The binder covered a mostly helical surface of Aste57867_9441, a protein from Aphanomyces stellatus. Leucines and a phenylalanine formed the hydrophobic middle of this surface, with an aspartate and a short loop at one end and a histidine and a tryptophan at the other.

Target sequence: MSHEVGTFLWAAPEVLKGGKLTVAADIYSFGMLLSELDTHQVPFDGLLTDFGDVMVPMAIVMKVMQGTLRVMPSKECPPPIASLLEACTQFEPSKRPTAAQVLASLTQVAATWGGSE

Starting sequence of the 93-residue minibinder: SKEEAKEILRYMKRPLKKSAERLRERFEEILEAVKEIEEEEEEEEDEEEEEEKKKRLTYKEWKEIKDIVFEIIEKMLKILDEALEELEEEEEQ

In silico complex, binder last:
Amino acid sequence: MSHEVGTFLWAAPEVLKGGKLTVAADIYSFGMLLSELDTHQVPFDGLLTDFGDVMVPMAIVMKVMQGTLRVMPSKECPPPIASLLEACTQFEPSKRPTAAQVLASLTQVAATWGGSE
Amino acid sequence: SKEEAKEILRYMKRPLKKSAERLRERFEEILEAVKEIEEEEEEEEDEEEEEEKKKRLTYKEWKEIKDIVFEIIEKMLKILDEALEELEEEEEQ
Repeated sequence: MSHEVGTFLWAAPEVLKGGKLTVAADIYSFGMLLSELDTHQVPFDGLLTDFGDVMVPMAIVMKVMQGTLRVMPSKECPPPIASLLEACTQFEPSKRPTAAQVLASLTQVAATWGGSE
Repeated sequence: SKEEAKEILRYMKRPLKKSAERLRERFEEILEAVKEIEEEEEEEEDEEEEEEKKKRLTYKEWKEIKDIVFEIIEKMLKILDEALEELEEEEEQ
């Protein structure tokens, strides 16, 4: 159980609902990895309820499955990374980028960061 | 002031290094798992046509993504190191 809880946070909403693993589901999981890099924390770490209690993992999973909770890029996240993170973690699988689009975006970021900023 | 800028840069660099190390481990786990899956699928396809529709990201795709992500991280770390070096050089004057 605790092992399965640890992996749920990277799973796409449709997979959590029992859907098939797909390219789009893998793209979502990549977006969650970008979220980890951005925030330096596991997804939804320390998230609080409206009452100030730490949200339990099952509540997080339910909200992700329902589309009422998603990761947000930090204020410090470079805009092209933030855009990619948001695109990859969209609730609807058909709206997520393809692997080629992800690679093109990352390649452009790598090419433009030769010492600027 | 310069000391405040240096503290901010060090504060940013440390967590980036730590999260990058964790991310490398996650990519390695993914690549290992995908490699095993592809070896099993190749055995099945040896008996049937290989035209089955692509169902998941391949090992090659994950590897390309990983490599570019870490190129980006290395550039970010280099920018932070260079900024710290400039501030330290100004201090020594």

The binder met the target with two helices and the loop between them. Nothing was measured in the lab: every structure and outcome here was computed. Each trial was compared with the parent sequence, the best design up to that point.

The first trial put lysine in place of Leu57, a binder loop residue that lay against the target's Asp26 and Ile27 and hydrogen bonded to Asp26 through its backbone. This was predicted to weaken binding greatly, and the binder could no longer be placed with confidence. Burying a charge beside Ile27 may have cost more than pairing with Asp26 could repay.

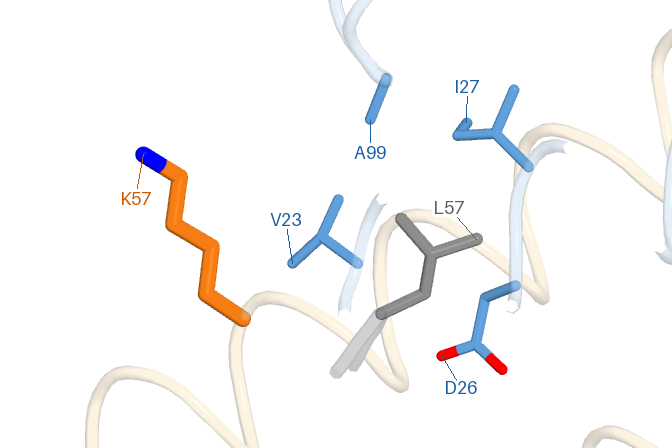
Lysine in place of Leu57, overlaid on the parent's pose, with the old side chain gray, the new one orange and the target's Val23, Asp26, Ile27 and Ala99 blue. Each close-up shows one of several predicted models, with close polar atoms joined by dashes; only those that persist from model to model count as bonds in the text.

Next came phenylalanine in place of Leu23 together with lysine in place of Arg56. The leucine, on the first helix, touched the target's Leu33 and Leu37, while the loop arginine touched the target's Leu21 and formed a salt bridge with its Asp26. Predicted binding fell sharply, leaving no reliable pose to inspect. The ring may have been too bulky, or lysine a poor stand-in for arginine, but the two could not be separated.

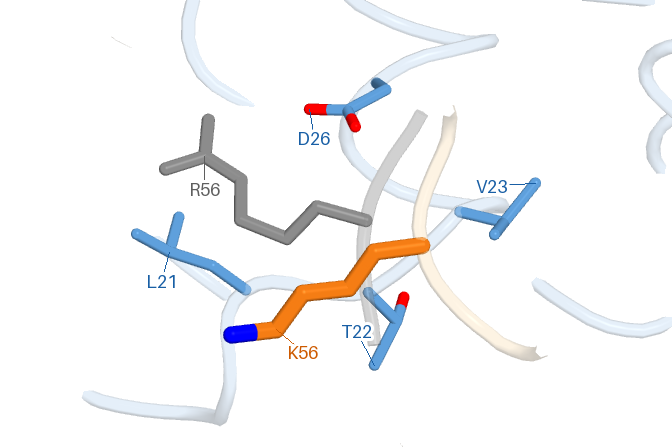
Lysine in place of Arg56, near the target's Leu21, Thr22, Val23 and Asp26.

Alanine in place of Leu23 shortened the side chain facing the target's Leu33 and Leu37. It was predicted to weaken binding. Alanine still reached Leu37 but not Leu33, probably leaving a gap in the hydrophobic packing.

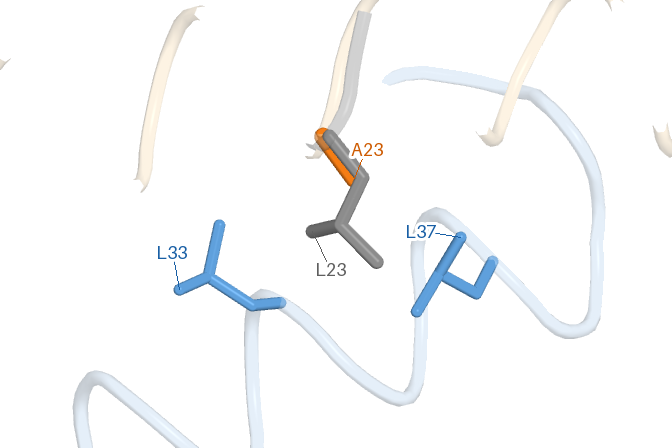
Alanine in place of Leu23, opposite the target's Leu33 and Leu37.

The fourth trial put tyrosine in place of Arg56, the partner of the target's Leu21 and Asp26, and aspartate in place of Glu71, which met the target's Ala110 from the second helix. The pair was predicted to weaken binding severely. Tyrosine kept Leu21 but lost Asp26, aspartate only grazed Ala110, and the binder's Leu57 and Ile65 drew away from the target's Ile27 and Val102, respectively. The missing salt bridge was a plausible cause, though neither substitution was tested alone.

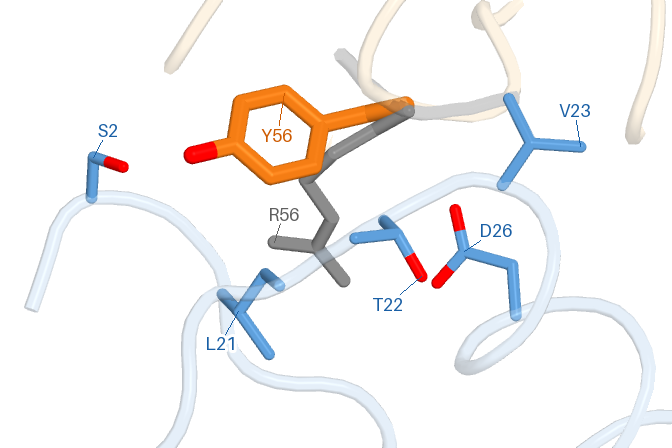
Tyrosine in place of Arg56, with the target's Ser2, Leu21, Thr22, Val23 and Asp26.

On the second helix, phenylalanine in place of Ile65 was combined with leucine in place of Ile68. Ile65 had rested on the target's Phe30, Val102 and Leu103, and Ile68 on its Leu106. Together they were predicted to strengthen binding, and both entered the parent sequence. Phe65 kept the old contacts and added the target's Ile27, Ala99 and Leu106, while Leu68 spread to its Leu103 and Thr107. Although the binder's Ile72 let go of Leu106, the space between the target's helices seemed better filled.

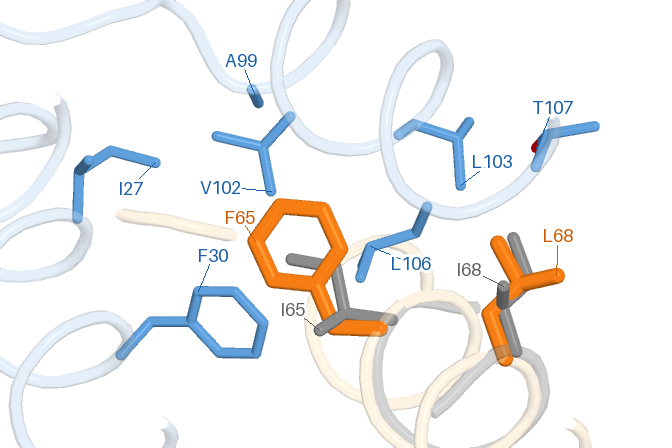
Phenylalanine in place of Ile65 and leucine in place of Ile68, among the target's Ile27, Phe30, Ala99, Val102, Leu103, Leu106 and Thr107.

Glutamine was then put in place of Pro15, which leaned on the target's His40 from the first helix. The substitution was predicted to strengthen binding and was carried forward. Gln15 still touched His40 and added a hydrogen bond to it from its own backbone. Removing proline's rigid ring may have let the helix settle more comfortably, although the binder's Lys54 loosened from the target's Val23.

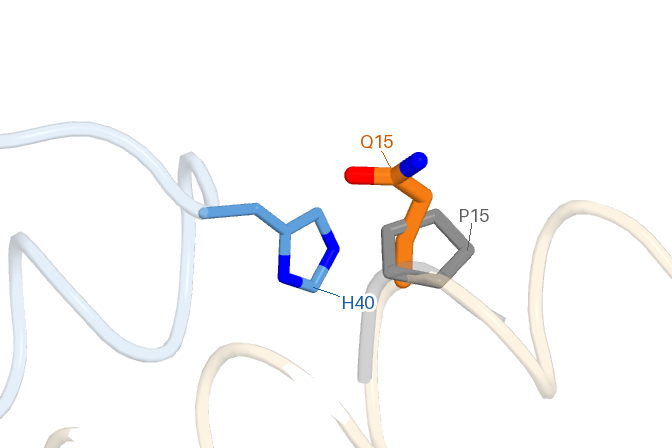
Glutamine in place of Pro15, beside the target's His40.

The seventh trial paired histidine in place of Leu57, over the target's Asp26 and Ile27, with tryptophan in place of Ile72, a second-helix residue on the target's Val109 and Ala110. Binding was predicted to be far weaker, and no trustworthy pose emerged. A need for a nonpolar residue at binder position 57 would fit both this and the lysine result, but the bulky tryptophan could also have been responsible.

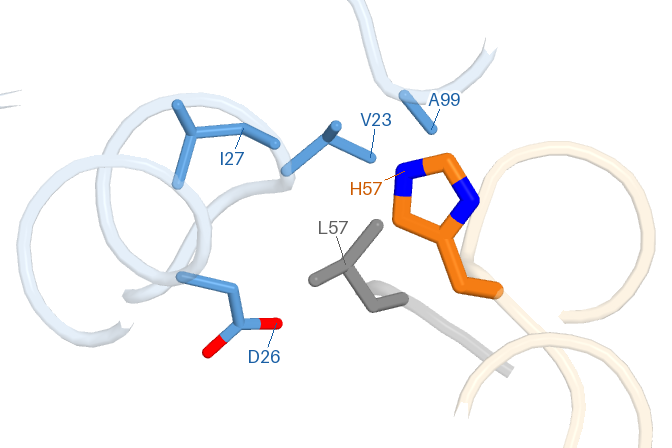
Histidine in place of Leu57, overlaid on the parent's pose, with the target's Val23, Asp26, Ile27 and Ala99.

Lysine in place of Glu29, a first-helix residue with no lasting target contact, came with isoleucine in place of Leu68, which touched the target's Leu103, Leu106 and Thr107. Predicted binding was about the same, so the parent sequence stood. Lys29 stayed clear of the target, and isoleucine made the same contacts as leucine. Since this restored the original residue at position 68, Phe65 probably accounted for the gain in the fifth trial.

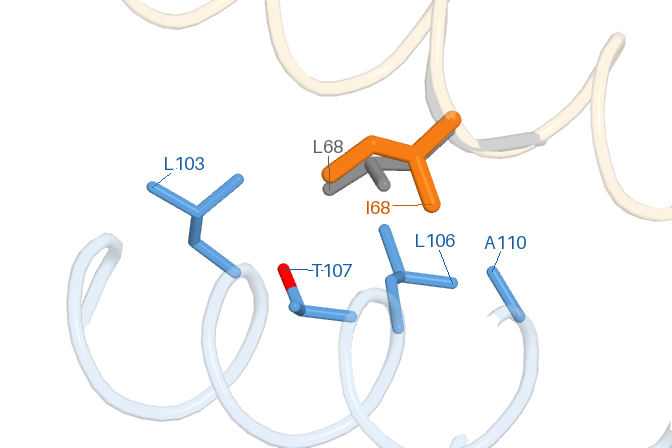
Isoleucine in place of Leu68, against the target's Leu103, Leu106, Thr107 and Ala110.

Glutamate in place of Leu16 changed a first-helix residue that only brushed the target's Leu37 and His40. It left predicted binding essentially unchanged and was not kept. Glu16 hydrogen bonded to His40, but the binder's Gln15 lost its own bond to that histidine. Packing elsewhere shifted both ways, so gains and losses may have cancelled.

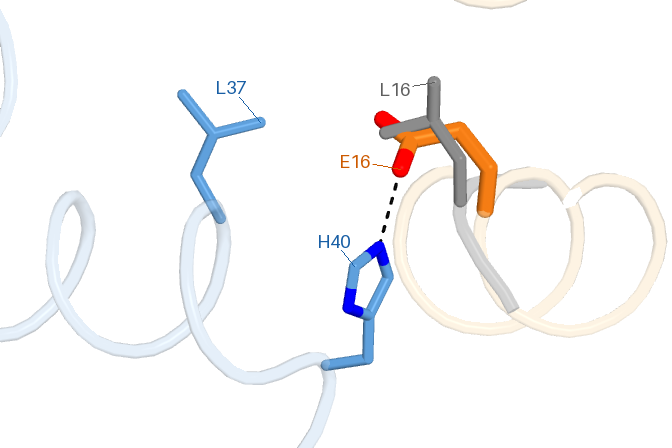
Glutamate in place of Leu16, near the target's Leu37 and His40.

In the loop, serine was tried in place of Lys55, whose backbone hydrogen bonded to that of the target's Val23. The prediction hardly moved, and the parent sequence was retained. The bond survived, presumably because it needed no particular side chain. The bond from the binder's Gln15 to the target's His40 again vanished without evident cost, suggesting that it was not the main benefit of replacing proline.

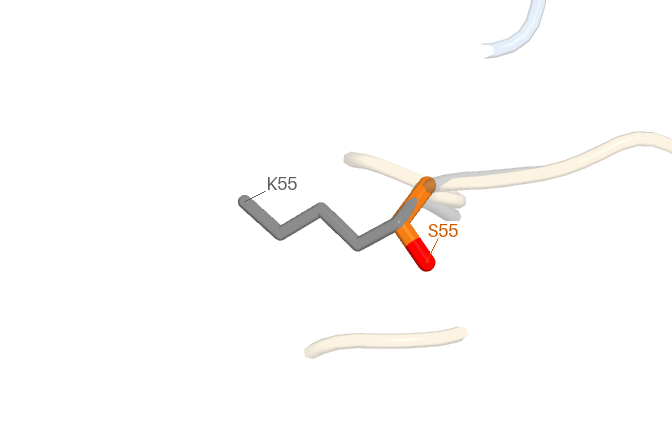
Serine in place of Lys55, with no target residue near enough to be drawn.

The eleventh trial put alanine in place of Ser19, which touched and hydrogen bonded to the target's His40 from the first helix, and methionine in place of Glu64, which lay on the target's Leu103 from the second. The predicted effect was neutral, and neither was adopted. Both new residues packed against the same partners, though alanine could not make the hydrogen bond. Other contacts came and went, offering no clear explanation.

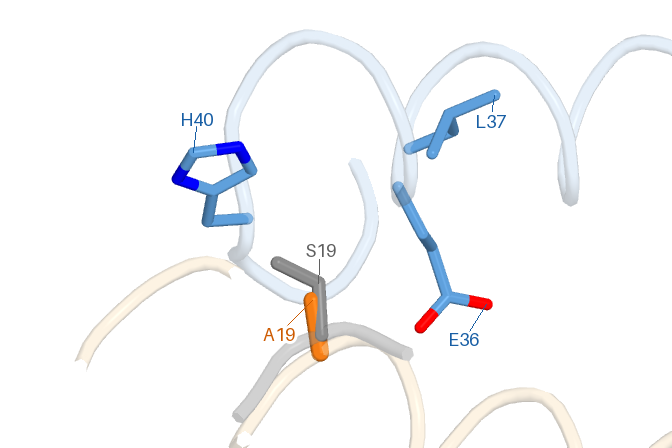
Alanine in place of Ser19, with the target's Glu36, Leu37 and His40.

Arginine in place of Lys54 and alanine in place of Lys55 altered the loop beside the target's Val23, which the first lysine skimmed and the second held backbone to backbone. Binding was predicted to stay much as it was, and the parent sequence kept both lysines. Arg54 found no stable partner, while Ala55 preserved the bond, again suggesting that the main chain did the work here.

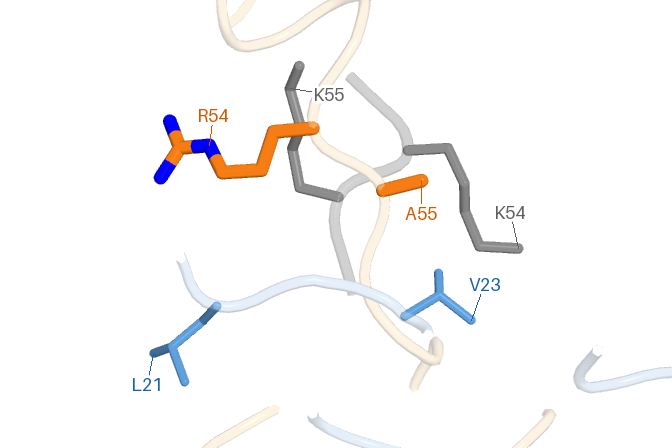
Arginine in place of Lys54 and alanine in place of Lys55, near the target's Leu21 and Val23.

Leucine was next put in place of Phe27, whose ring reached from the first helix to the target's Phe30 and Leu33. This single substitution was predicted to weaken binding greatly. Leucine lost Phe30 and scarcely reached Leu33, and renewed contact between the binder's Leu23 and Leu33 did not compensate. The reach and flat face of an aromatic ring were probably needed against Phe30.

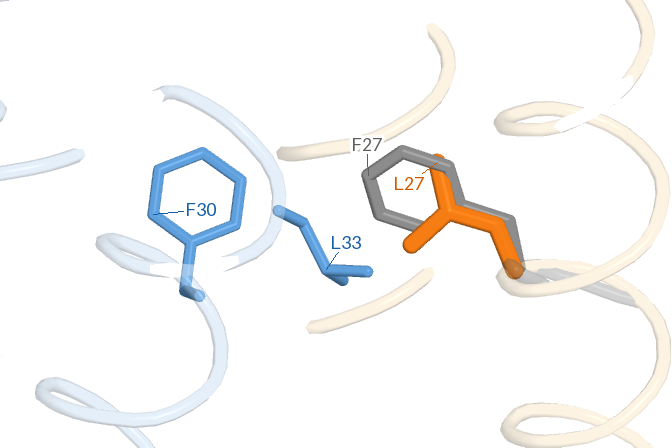
Leucine in place of Phe27, opposite the target's Phe30 and Leu33.

The fourteenth trial removed two charges from the second helix, with alanine in place of Glu61, which grazed the target's Ala99, and isoleucine in place of Glu64, which rested on its Leu103. No real change in binding was predicted, and neither was kept. Ala61 made no regular contact, Ile64 only brushed Leu103, and some neighboring packing was lost. Both glutamates appeared to be peripheral.

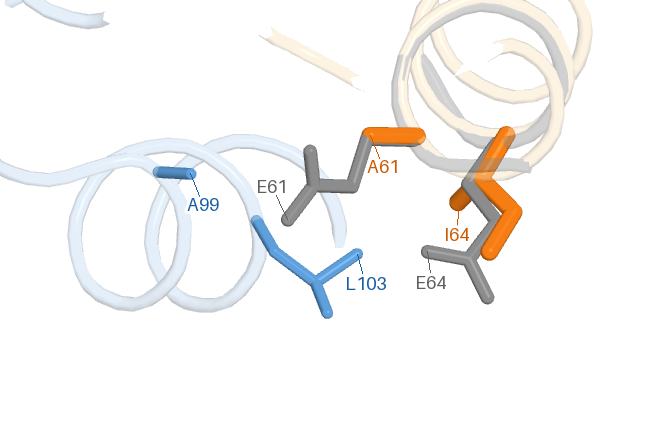
Alanine in place of Glu61 and isoleucine in place of Glu64, with the target's Ala99 and Leu103.

Alanine in place of Glu61 was then tried alone, at the same light contact with the target's Ala99. Predicted binding matched that of the parent sequence, which stayed. The contact disappeared, along with a few elsewhere, supporting the view that this glutamate contributed little.

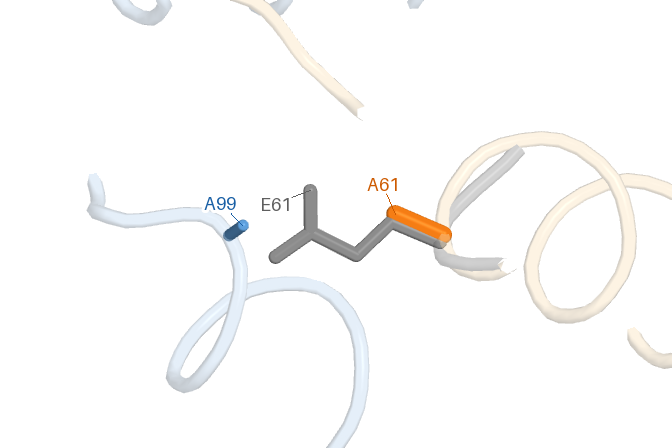
Alanine in place of Glu61, beside the target's Ala99.

Tryptophan in place of Leu16 revisited the residue that had only skimmed the target's Leu37 and His40. It was predicted to strengthen binding and joined the parent sequence. Trp16 packed against both and reached the target's Trp113. The binder's Ser19 also gained a hydrogen bond to the backbone of the target's Glu36, and its Leu23 regained the target's Leu33, while its Leu68 and Val69 lost some packing. The large ring probably spanned a gap that neither leucine nor glutamate could fill.

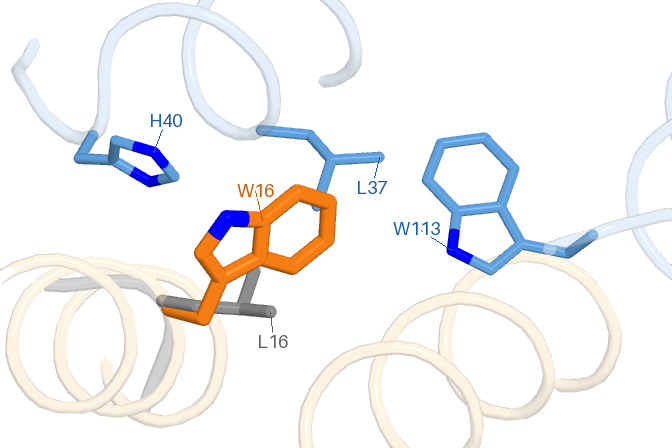
Tryptophan in place of Leu16, with the target's Leu37, His40 and Trp113.

Leucine was put in place of Met76, a second-helix residue lying on the target's Trp113. Weaker binding was predicted. Leu76 still touched Trp113, but the binder's Trp16 no longer did, and its Ser19 lost the bond to the target's Glu36, although the binder's Leu68 and Val69 recovered their packing. Flexible methionine may have let the two tryptophans meet in a way that branched leucine did not.

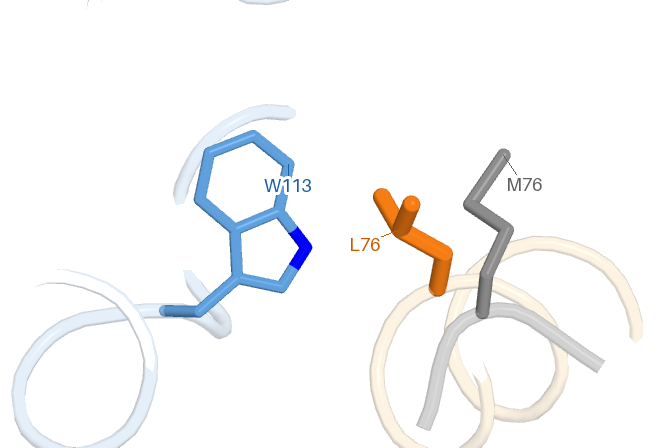
Leucine in place of Met76, against the target's Trp113.

Tyrosine in place of Phe27, over the target's Phe30 and Leu33, was combined with arginine in place of Ile73, which met the target's Leu37 from the second helix. These were predicted to weaken binding drastically. Both new residues kept the old partners and some packing was added nearby, but the binder's Trp16 and Ser19 again lost the target's Trp113 and Glu36. The contacts alone did not explain so large a drop. Burying a hydroxyl, a charge or both in a hydrophobic patch was a likely cost.

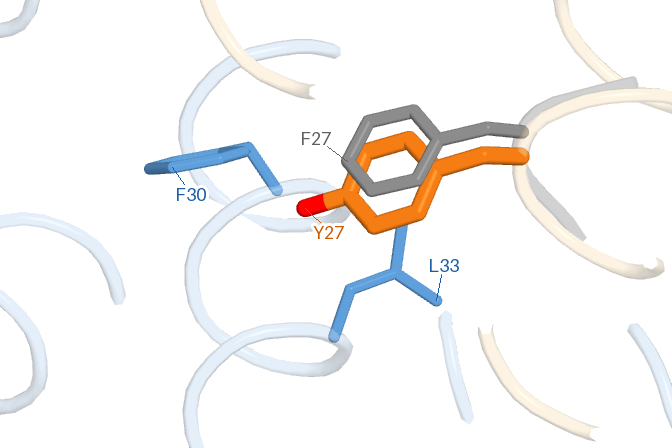
Tyrosine in place of Phe27, facing the target's Phe30 and Leu33.

The best design was therefore that of the sixteenth trial, carrying Gln15, Trp16, Phe65 and Leu68. Its interface was modelled with confidence, and it was predicted to bind far more strongly than the starting design.

Final sequence: SKEEAKEILRYMKRQWKKSAERLRERFEEILEAVKEIEEEEEEEEDEEEEEEKKKRLTYKEWKEFKDLVFEIIEKMLKILDEALEELEEEEEQ

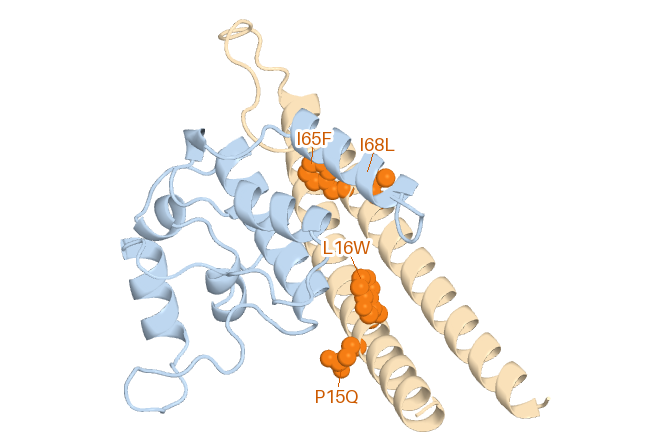
The final complex, with the target pale blue, the binder pale orange and the side chains that differ from the start as orange spheres.

The predictions favored a binder that covered this target's hydrophobic surface with aromatic side chains: Phe27 on the target's Phe30 and Leu33, Phe65 between its Phe30 and the helix bearing Leu103, and Trp16 across its Leu37, His40 and Trp113. Around these, the binder did better with leucine than alanine at position 23, methionine than leucine at 76, and glutamine than proline at 15. In the loop, the predictions favored Leu57 and, less certainly because it was never changed alone, Arg56 paired with the target's Asp26.

Binder positions 19, 29, 54, 55, 61 and 64 tolerated the substitutions tried, and 68 accepted leucine or isoleucine. The predictions argued against shrinking the side chains at 23 and 27 or putting lysine at 57. On the weaker evidence of paired substitutions, they also discouraged polar groups at 27, 57 and 73, and extra bulk at 23 and 72.